# Fitting a minibinder to a DUF6884 domain-containing protein

This site posed a problem of mixed chemistry: a binder had to cover aromatic and aliphatic side chains while accommodating the acidic groups among them. The target was a DUF6884 domain-containing protein from Flavobacteriales, and the binder a 74-residue miniprotein. All structures and outcomes here were computed, and none was tested experimentally.

Target sequence: MAKKVYVTYCSAEKSKETKDLPAIDRYESDRIDYVHALAKQDKARFMILSGKFGLLEPSTKIPYYDHLLKAFETNRLGKTVAKQLKQHKGISIVFHSHWIDKDMQVAPYIEVMTDACELAKIPFELMILDEEVSL

Starting binder: QIRFKGKNARKRILRSIEIAKEYGGKLLREVAYRVGKSVGVSPEKVEKYKKMSVEEIEKELYKLLEEHFPEELQ

Modelled complex:
């Protein structure tokens, strides 16, 4: 039975601390904190998808950086993430994200995760954090 | 999970298509998967959307859109 790994994308808002910080402390995001807590509740492993560094453990120390993931970068980053994923046996990914009509800048992150899981032959599920809209 | 329903569903689907195409079209598979689930396409068929080419899935997505979310008449 595959072990679920909860993943969410990084944030533009970051601590300005000059020394390297654990990824979970570098990024300043209620979304990241929420998904981290959800992973703990469900006893799932948790990782953060960085537009610069690929998949990060929450404890991995990273420097301050300012990089917006662009569409032309997704192929290279997807291959990097696929190599990282292949180091884990028997996992599946649950990527937590907003839907693209709420924030179009998440689109390349979803593409990276989808491509990486396809290349690594790892089951992928996209979990949308947005409220269900009924009109 | 996202469900496309109500009077704004067509607009949300069209916006999602626009964004997916701006980023190269691969995300059209995910749009189609979620539209298909919303309108009751069988689980087996929606899973096949993930393997379709961008060109094929675009056609399927517009078919679903026009069948289930036609433009409102005045």

In the starting model, the binder's N-terminal loop and first two helices lay against the target. Each mutant was built on, and compared with, the working design, meaning the best one up to that point.

## 1. Q1I, K5N, E22G and K50N

With Q1I, K5N, E22G and K50N combined, predicted binding decreased. Loop residues Q1 and K5 had grazed the target around L126–I128 and E132–V133, respectively, and their replacements made no lasting contact. In helix 1, G22 traded a faint touch on target M104 for one on A71, while position 50 in helix 3 stayed uninvolved. No single replacement could be blamed.

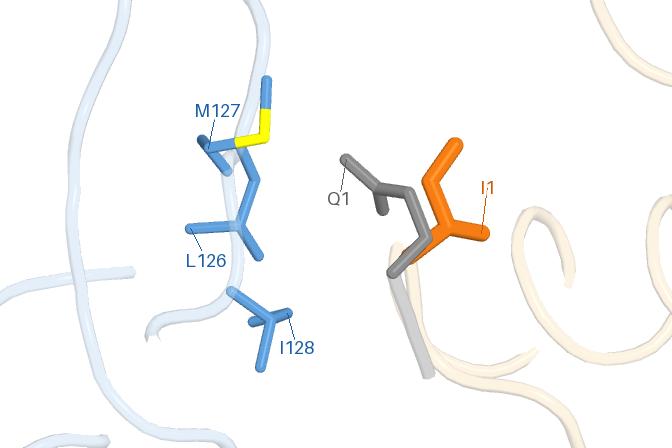
Q1I near target L126, M127 and I128, with the old side chain gray, the new one orange and target residues blue. These views use one predicted model apiece and draw its polar contacts as dashes; the text counts only contacts that most of the models share.

## 2. G6T

G6T appeared unfavorable to predicted binding. Neither residue at this loop position held a steady contact with the target, so contacts did not explain the loss. Glycine can adopt backbone angles that β-branched threonine resists, and the loop may have needed them.

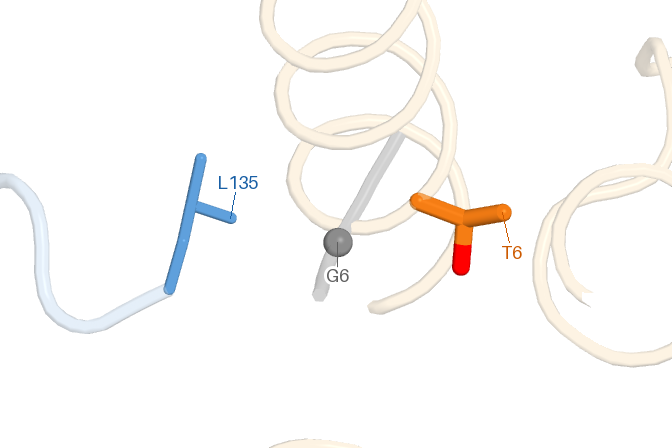
G6T shown with target L135.

## 3. G6F

Checked in silico, G6F looked like a large downgrade. The ring found no stable partner on the target. Two quite different side chains had now fared worse than glycine, suggesting a need for backbone freedom or space within the binder's loop.

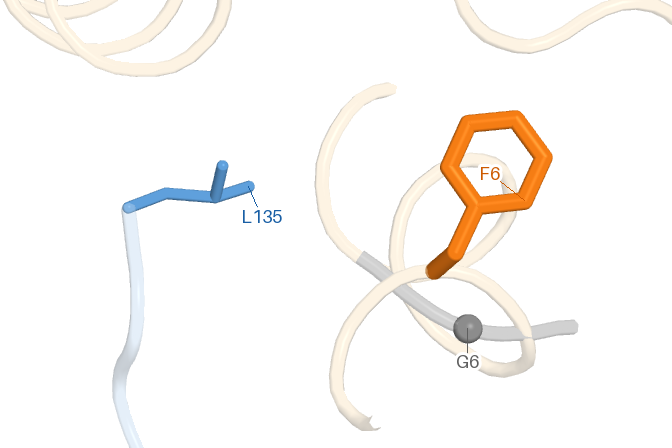
G6F shown with target L135.

## 4. E30M

With E30M installed, the mutant was predicted to be an inferior binder. Methionine rested against target W99 and L126, just as this helix 2 glutamate had. A greasier side chain thus brought no new partners, and the contacts left the decline unexplained.

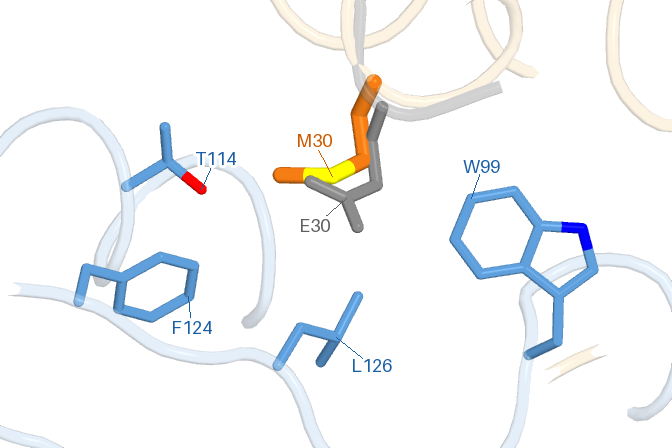
E30M among target W99, T114, F124 and L126.

## 5. K26S

Under K26S, the modelled interaction was favored. In helix 2, lysine had leaned on target E111 and formed a salt bridge with D115. Serine instead hydrogen-bonded to D115, sat against T114 and D115, and reached E111 with a backbone hydrogen bond. Elsewhere, binder S16 met target I100, and binder Y23 met T74 and E111. The shorter side chain may have let the helix settle closer. K26S entered the working design.

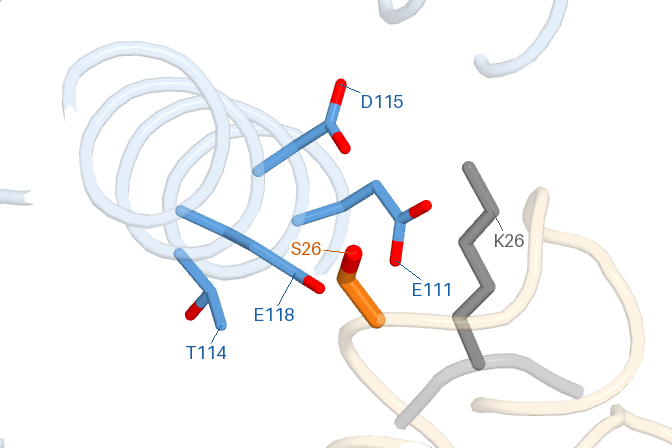
K26S beside target E111, T114, D115 and E118.

## 6. I2L, Y23T, L27Y and E30Y

Once I2L, Y23T, L27Y and E30Y were introduced, expected binding fell sharply, and the mutant could not be placed reliably on the target. Binder I2 had covered target W99 and I128, and E30 had covered W99 and L126. Loop residue Y23 and helix 2 residue L27 had shared the surface around target A107 and E111. Shrinking one and enlarging the other may have spoiled that fit, though no replacement was isolated.

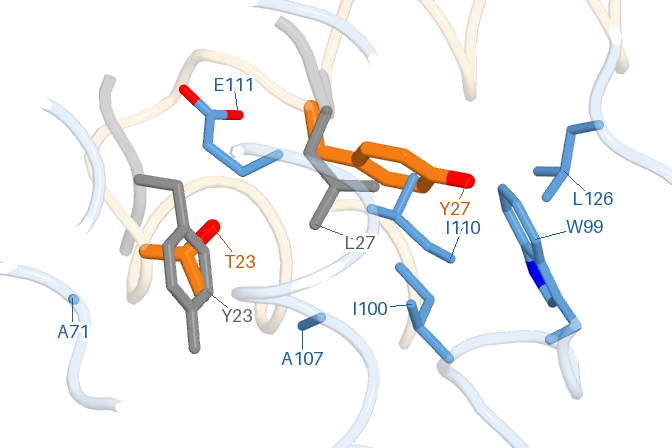
L27Y and Y23T laid onto the earlier design's pose, near target A71, A107, I110 and E111.

## 7. K50R

K50R seemed inconsequential for predicted binding. The helix 3 lysine had brushed target E118, and arginine brushed both E118 and F124. Binder S26 and R29 gained polar links to E118, while binder G25 lost a backbone hydrogen bond to E111. These shifts may have cancelled, and the working design kept lysine.

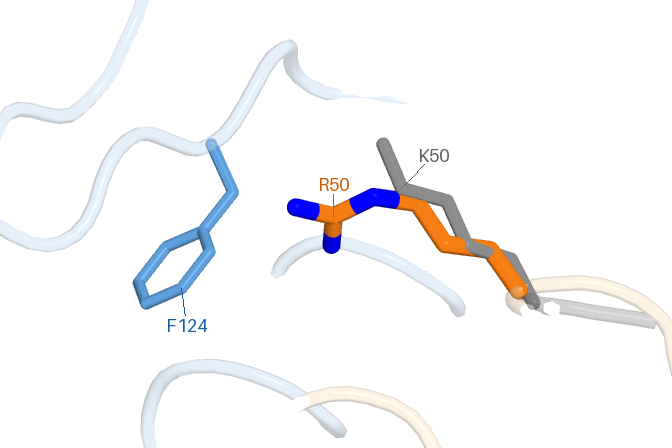
K50R near target F124.

## 8. R15F

In silico, R15F looked like an upgrade. Both side chains at this helix 1 position lay against target D101, and arginine had formed no salt bridge there, so little charge pairing was at stake. The contacts offered no clear reason for the gain. R15F was carried forward.

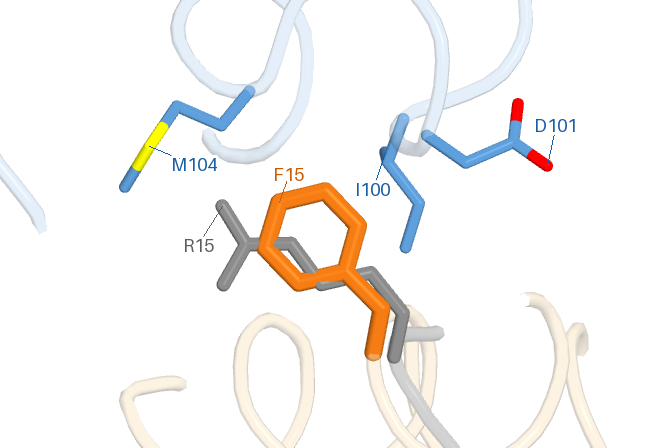
R15F beside target I100, D101 and M104.

## 9. R12E, S26F, R34Q and S42P

With R12E, S26F, R34Q and S42P installed, the model indicated a far inferior binder. In helix 1, R12E replaced a salt bridge to target D101 with neighboring negative charges. F26 touched target D115 and E118 but lacked serine's backbone bond to E111, and binder G24 lost its own. In helix 2, Q34 kept target W99 but released L126, while loop position 42 stayed clear of the target. Charge repulsion and crowding were plausible causes, but could not be separated.

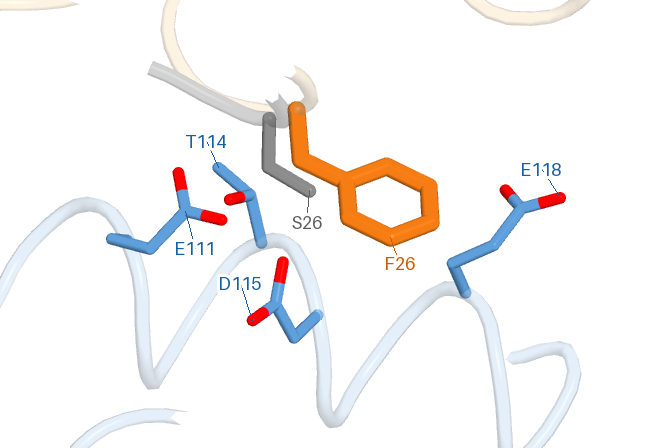
S26F among target E111, T114, D115 and E118.

## 10. R12Y

Under R12Y, the predicted interaction was strongly disfavored. Tyrosine made no steady target contact, so the salt bridge to D101 vanished without a substitute. Binder L27 also exchanged target I100 for W99. The charge pair may have helped position helix 1.

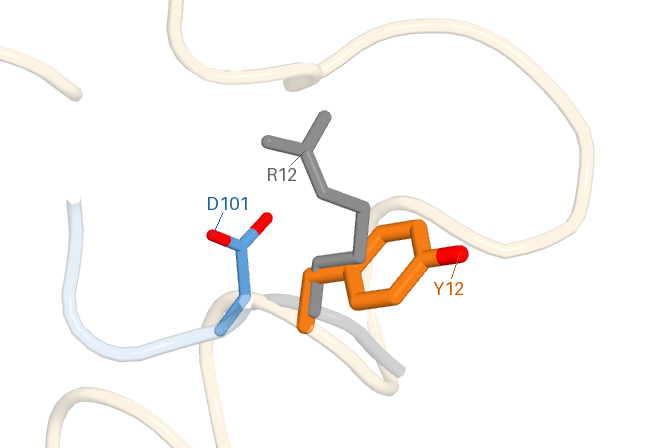
R12Y near target D101.

## 11. E30P

Once E30P was introduced, expected binding dropped steeply. Glutamate had rested on target W99 and L126, whereas the proline mutant had no dependable binding geometry. Proline lacks the amide hydrogen used in helical bonding and probably distorted helix 2, a cost beyond that of giving up glutamate.

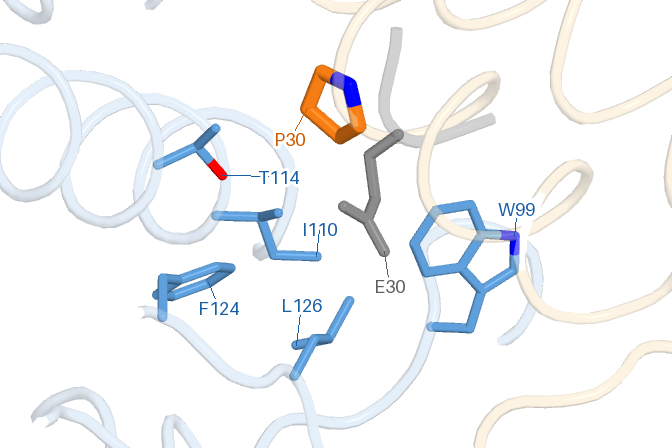
E30P among target W99, I110, T114, F124 and L126.

## 12. R12W

R12W appeared highly unfavorable to predicted binding. Tryptophan reached target D101 but could not pair with its charge. Binder R3 formed a salt bridge there instead, yet binder I2 lost target W99, and S16 and L27 lost I100. New contacts from L27 to W99 and R34 to I128 did not compensate. Together with the tyrosine result, this suggested that position 12 needed arginine's charge and reach.

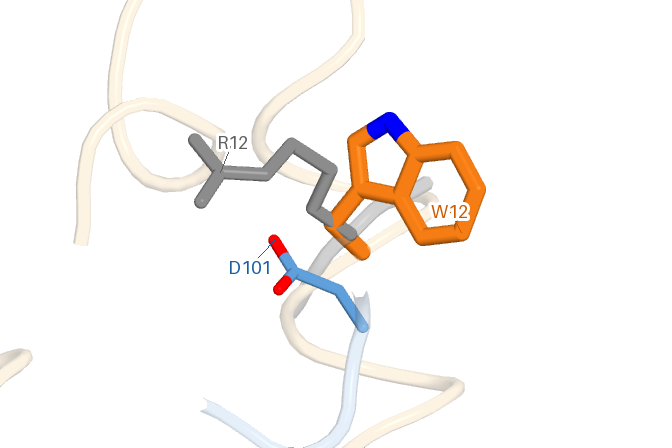
R12W near target D101.

## 13. R34Q

Checked alone in silico, R34Q looked like an upgrade. Glutamine stayed against target W99 but gave up arginine's packing and backbone hydrogen bond with L126. Meanwhile, binder S26 hydrogen-bonded to target D115 and E118, although G25 lost its bond to E111. Helix 2 may have seated better with the shorter, neutral residue. R34Q joined the working design, showing that a poorly ranked combination such as mutant 9 could conceal a useful replacement.

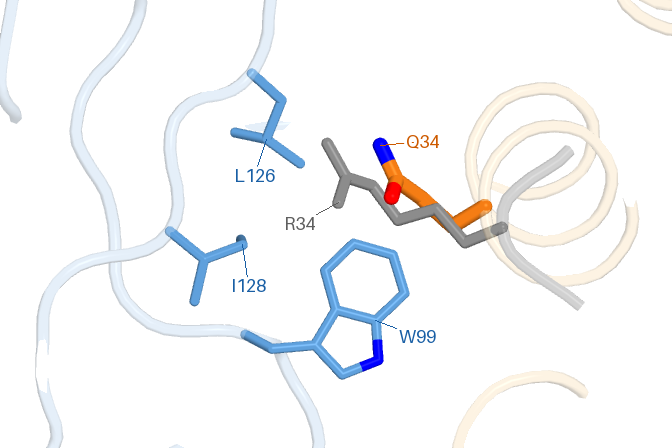
R34Q beside target W99, L126 and I128.

## 14. I2W, R3K, K5E and K50R

With I2W, R3K, K5E and K50R installed, the mutant was predicted to be a superior binder. W2 met target W99 and I128 as isoleucine had, but with a broader surface. Loop positions 3 and 5 made no steady contact before or after. R50 now hydrogen-bonded to the backbone of target F124, which lysine had only skimmed. Binder F4 and S16 also gained packing against W99, and Q34 against I128. Fuller coverage of this hydrophobic patch may have helped, but no replacement could take sole credit, and K50R alone had been neutral earlier. All four were kept.

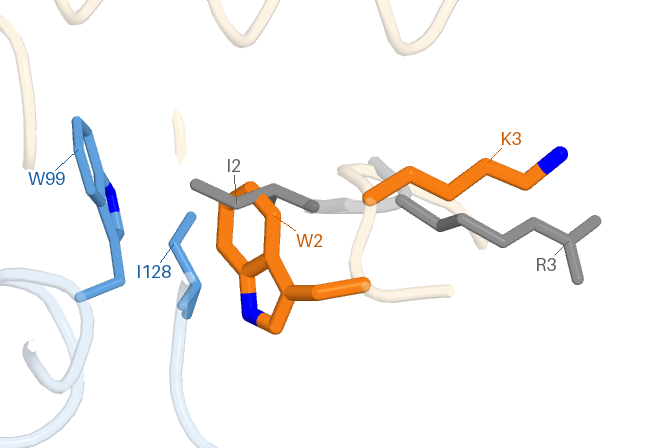
I2W and R3K near target W99 and I128.

## 15. F15V

Under F15V, the modelled interaction was essentially unaffected. Valine lost the ring's contact with target D101, while binder L27 regained I100. The ring thus seemed dispensable in this background, although the working design retained it.

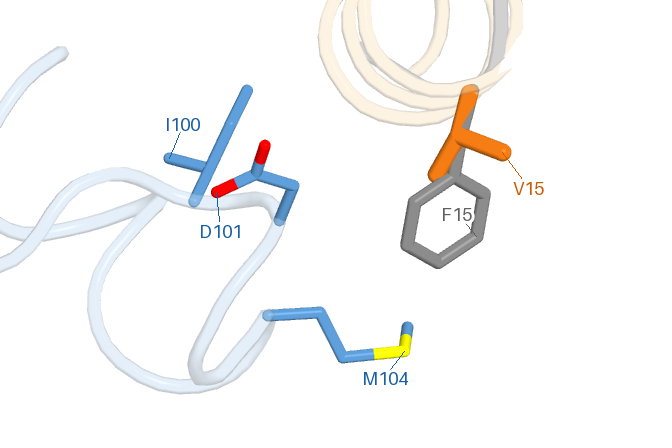
F15V near target I100, D101 and M104.

## 16. V31E

Once V31E was introduced, expected binding decreased greatly. Like the helix 2 valine, glutamate lay against target W99, and it added a hydrogen bond there. Binder R12 gained a salt bridge to target E131, and L27 reached W99. However, binder F4 lost W99, Y23 lost T74, and G24 lost its backbone bond to E111. Removing water from a carboxylate in this nonpolar setting probably cost more than the new bonds repaid.

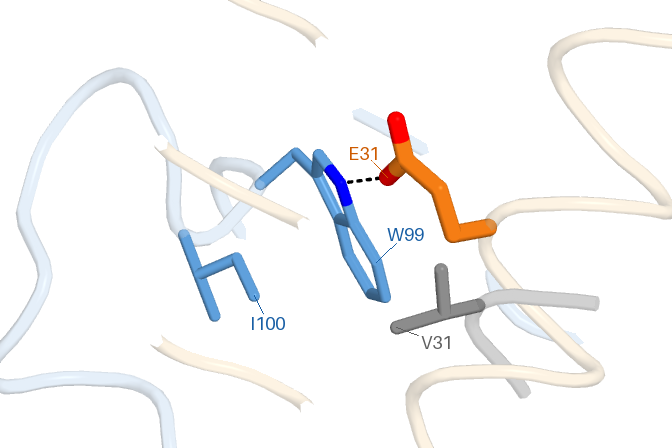
V31E beside target W99 and I100.

## 17. F15R

F15R seemed inconsequential for predicted binding. The restored arginine only skimmed target D101 and M104, where phenylalanine had rested on D101. The advantage seen in mutant 8 did not recur, so it may have depended on the surrounding sequence. The working design kept F15.

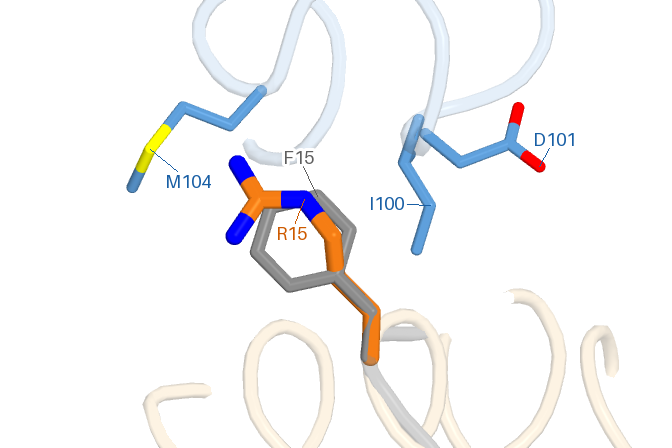
F15R near target I100, D101 and M104.

## What the target wanted from a binder

The best design was mutant 14, carrying I2W, R3K, K5E, R15F, K26S, R34Q and K50R. Its predicted binding was far better than the starting design's, and its interface was modelled with confidence.

Final binder: QWKFEGKNARKRILFSIEIAKEYGGSLLREVAYQVGKSVGVSPEKVEKYRKMSVEEIEKELYKLLEEHFPEELQ

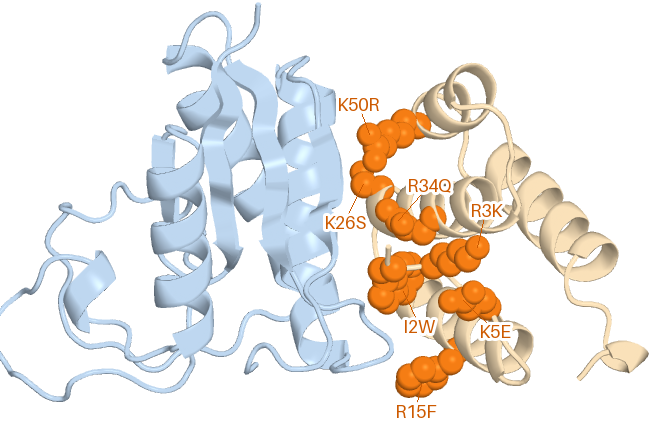
The final complex, with the target pale blue, the binder pale orange and side chains that differ from the start as orange spheres.

The predictions favored close coverage of target W99, supplied by binder W2, F4, S16, E30, V31 and Q34. Nonpolar valine suited position 31, but glutamate outperformed methionine at 30, and glutamine outperformed arginine at 34. Binder I19, Y23 and L27 covered the adjoining surface around target M104, A107 and I110, though none was varied alone.

At the acidic residues, the predictions favored arginine at binder position 12 to pair with target D101, and a small serine at 26 to hydrogen-bond with D115 and E118. Binder R29 also paired with E118, while the backbone of G24, S26 and L27 engaged E111. Position 15 was tolerant in the final background.

The predictions argued against aromatic residues at binder position 12, proline at 30, a carboxylate at 31, and replacing G6, even though that glycine held no steady contact with the target.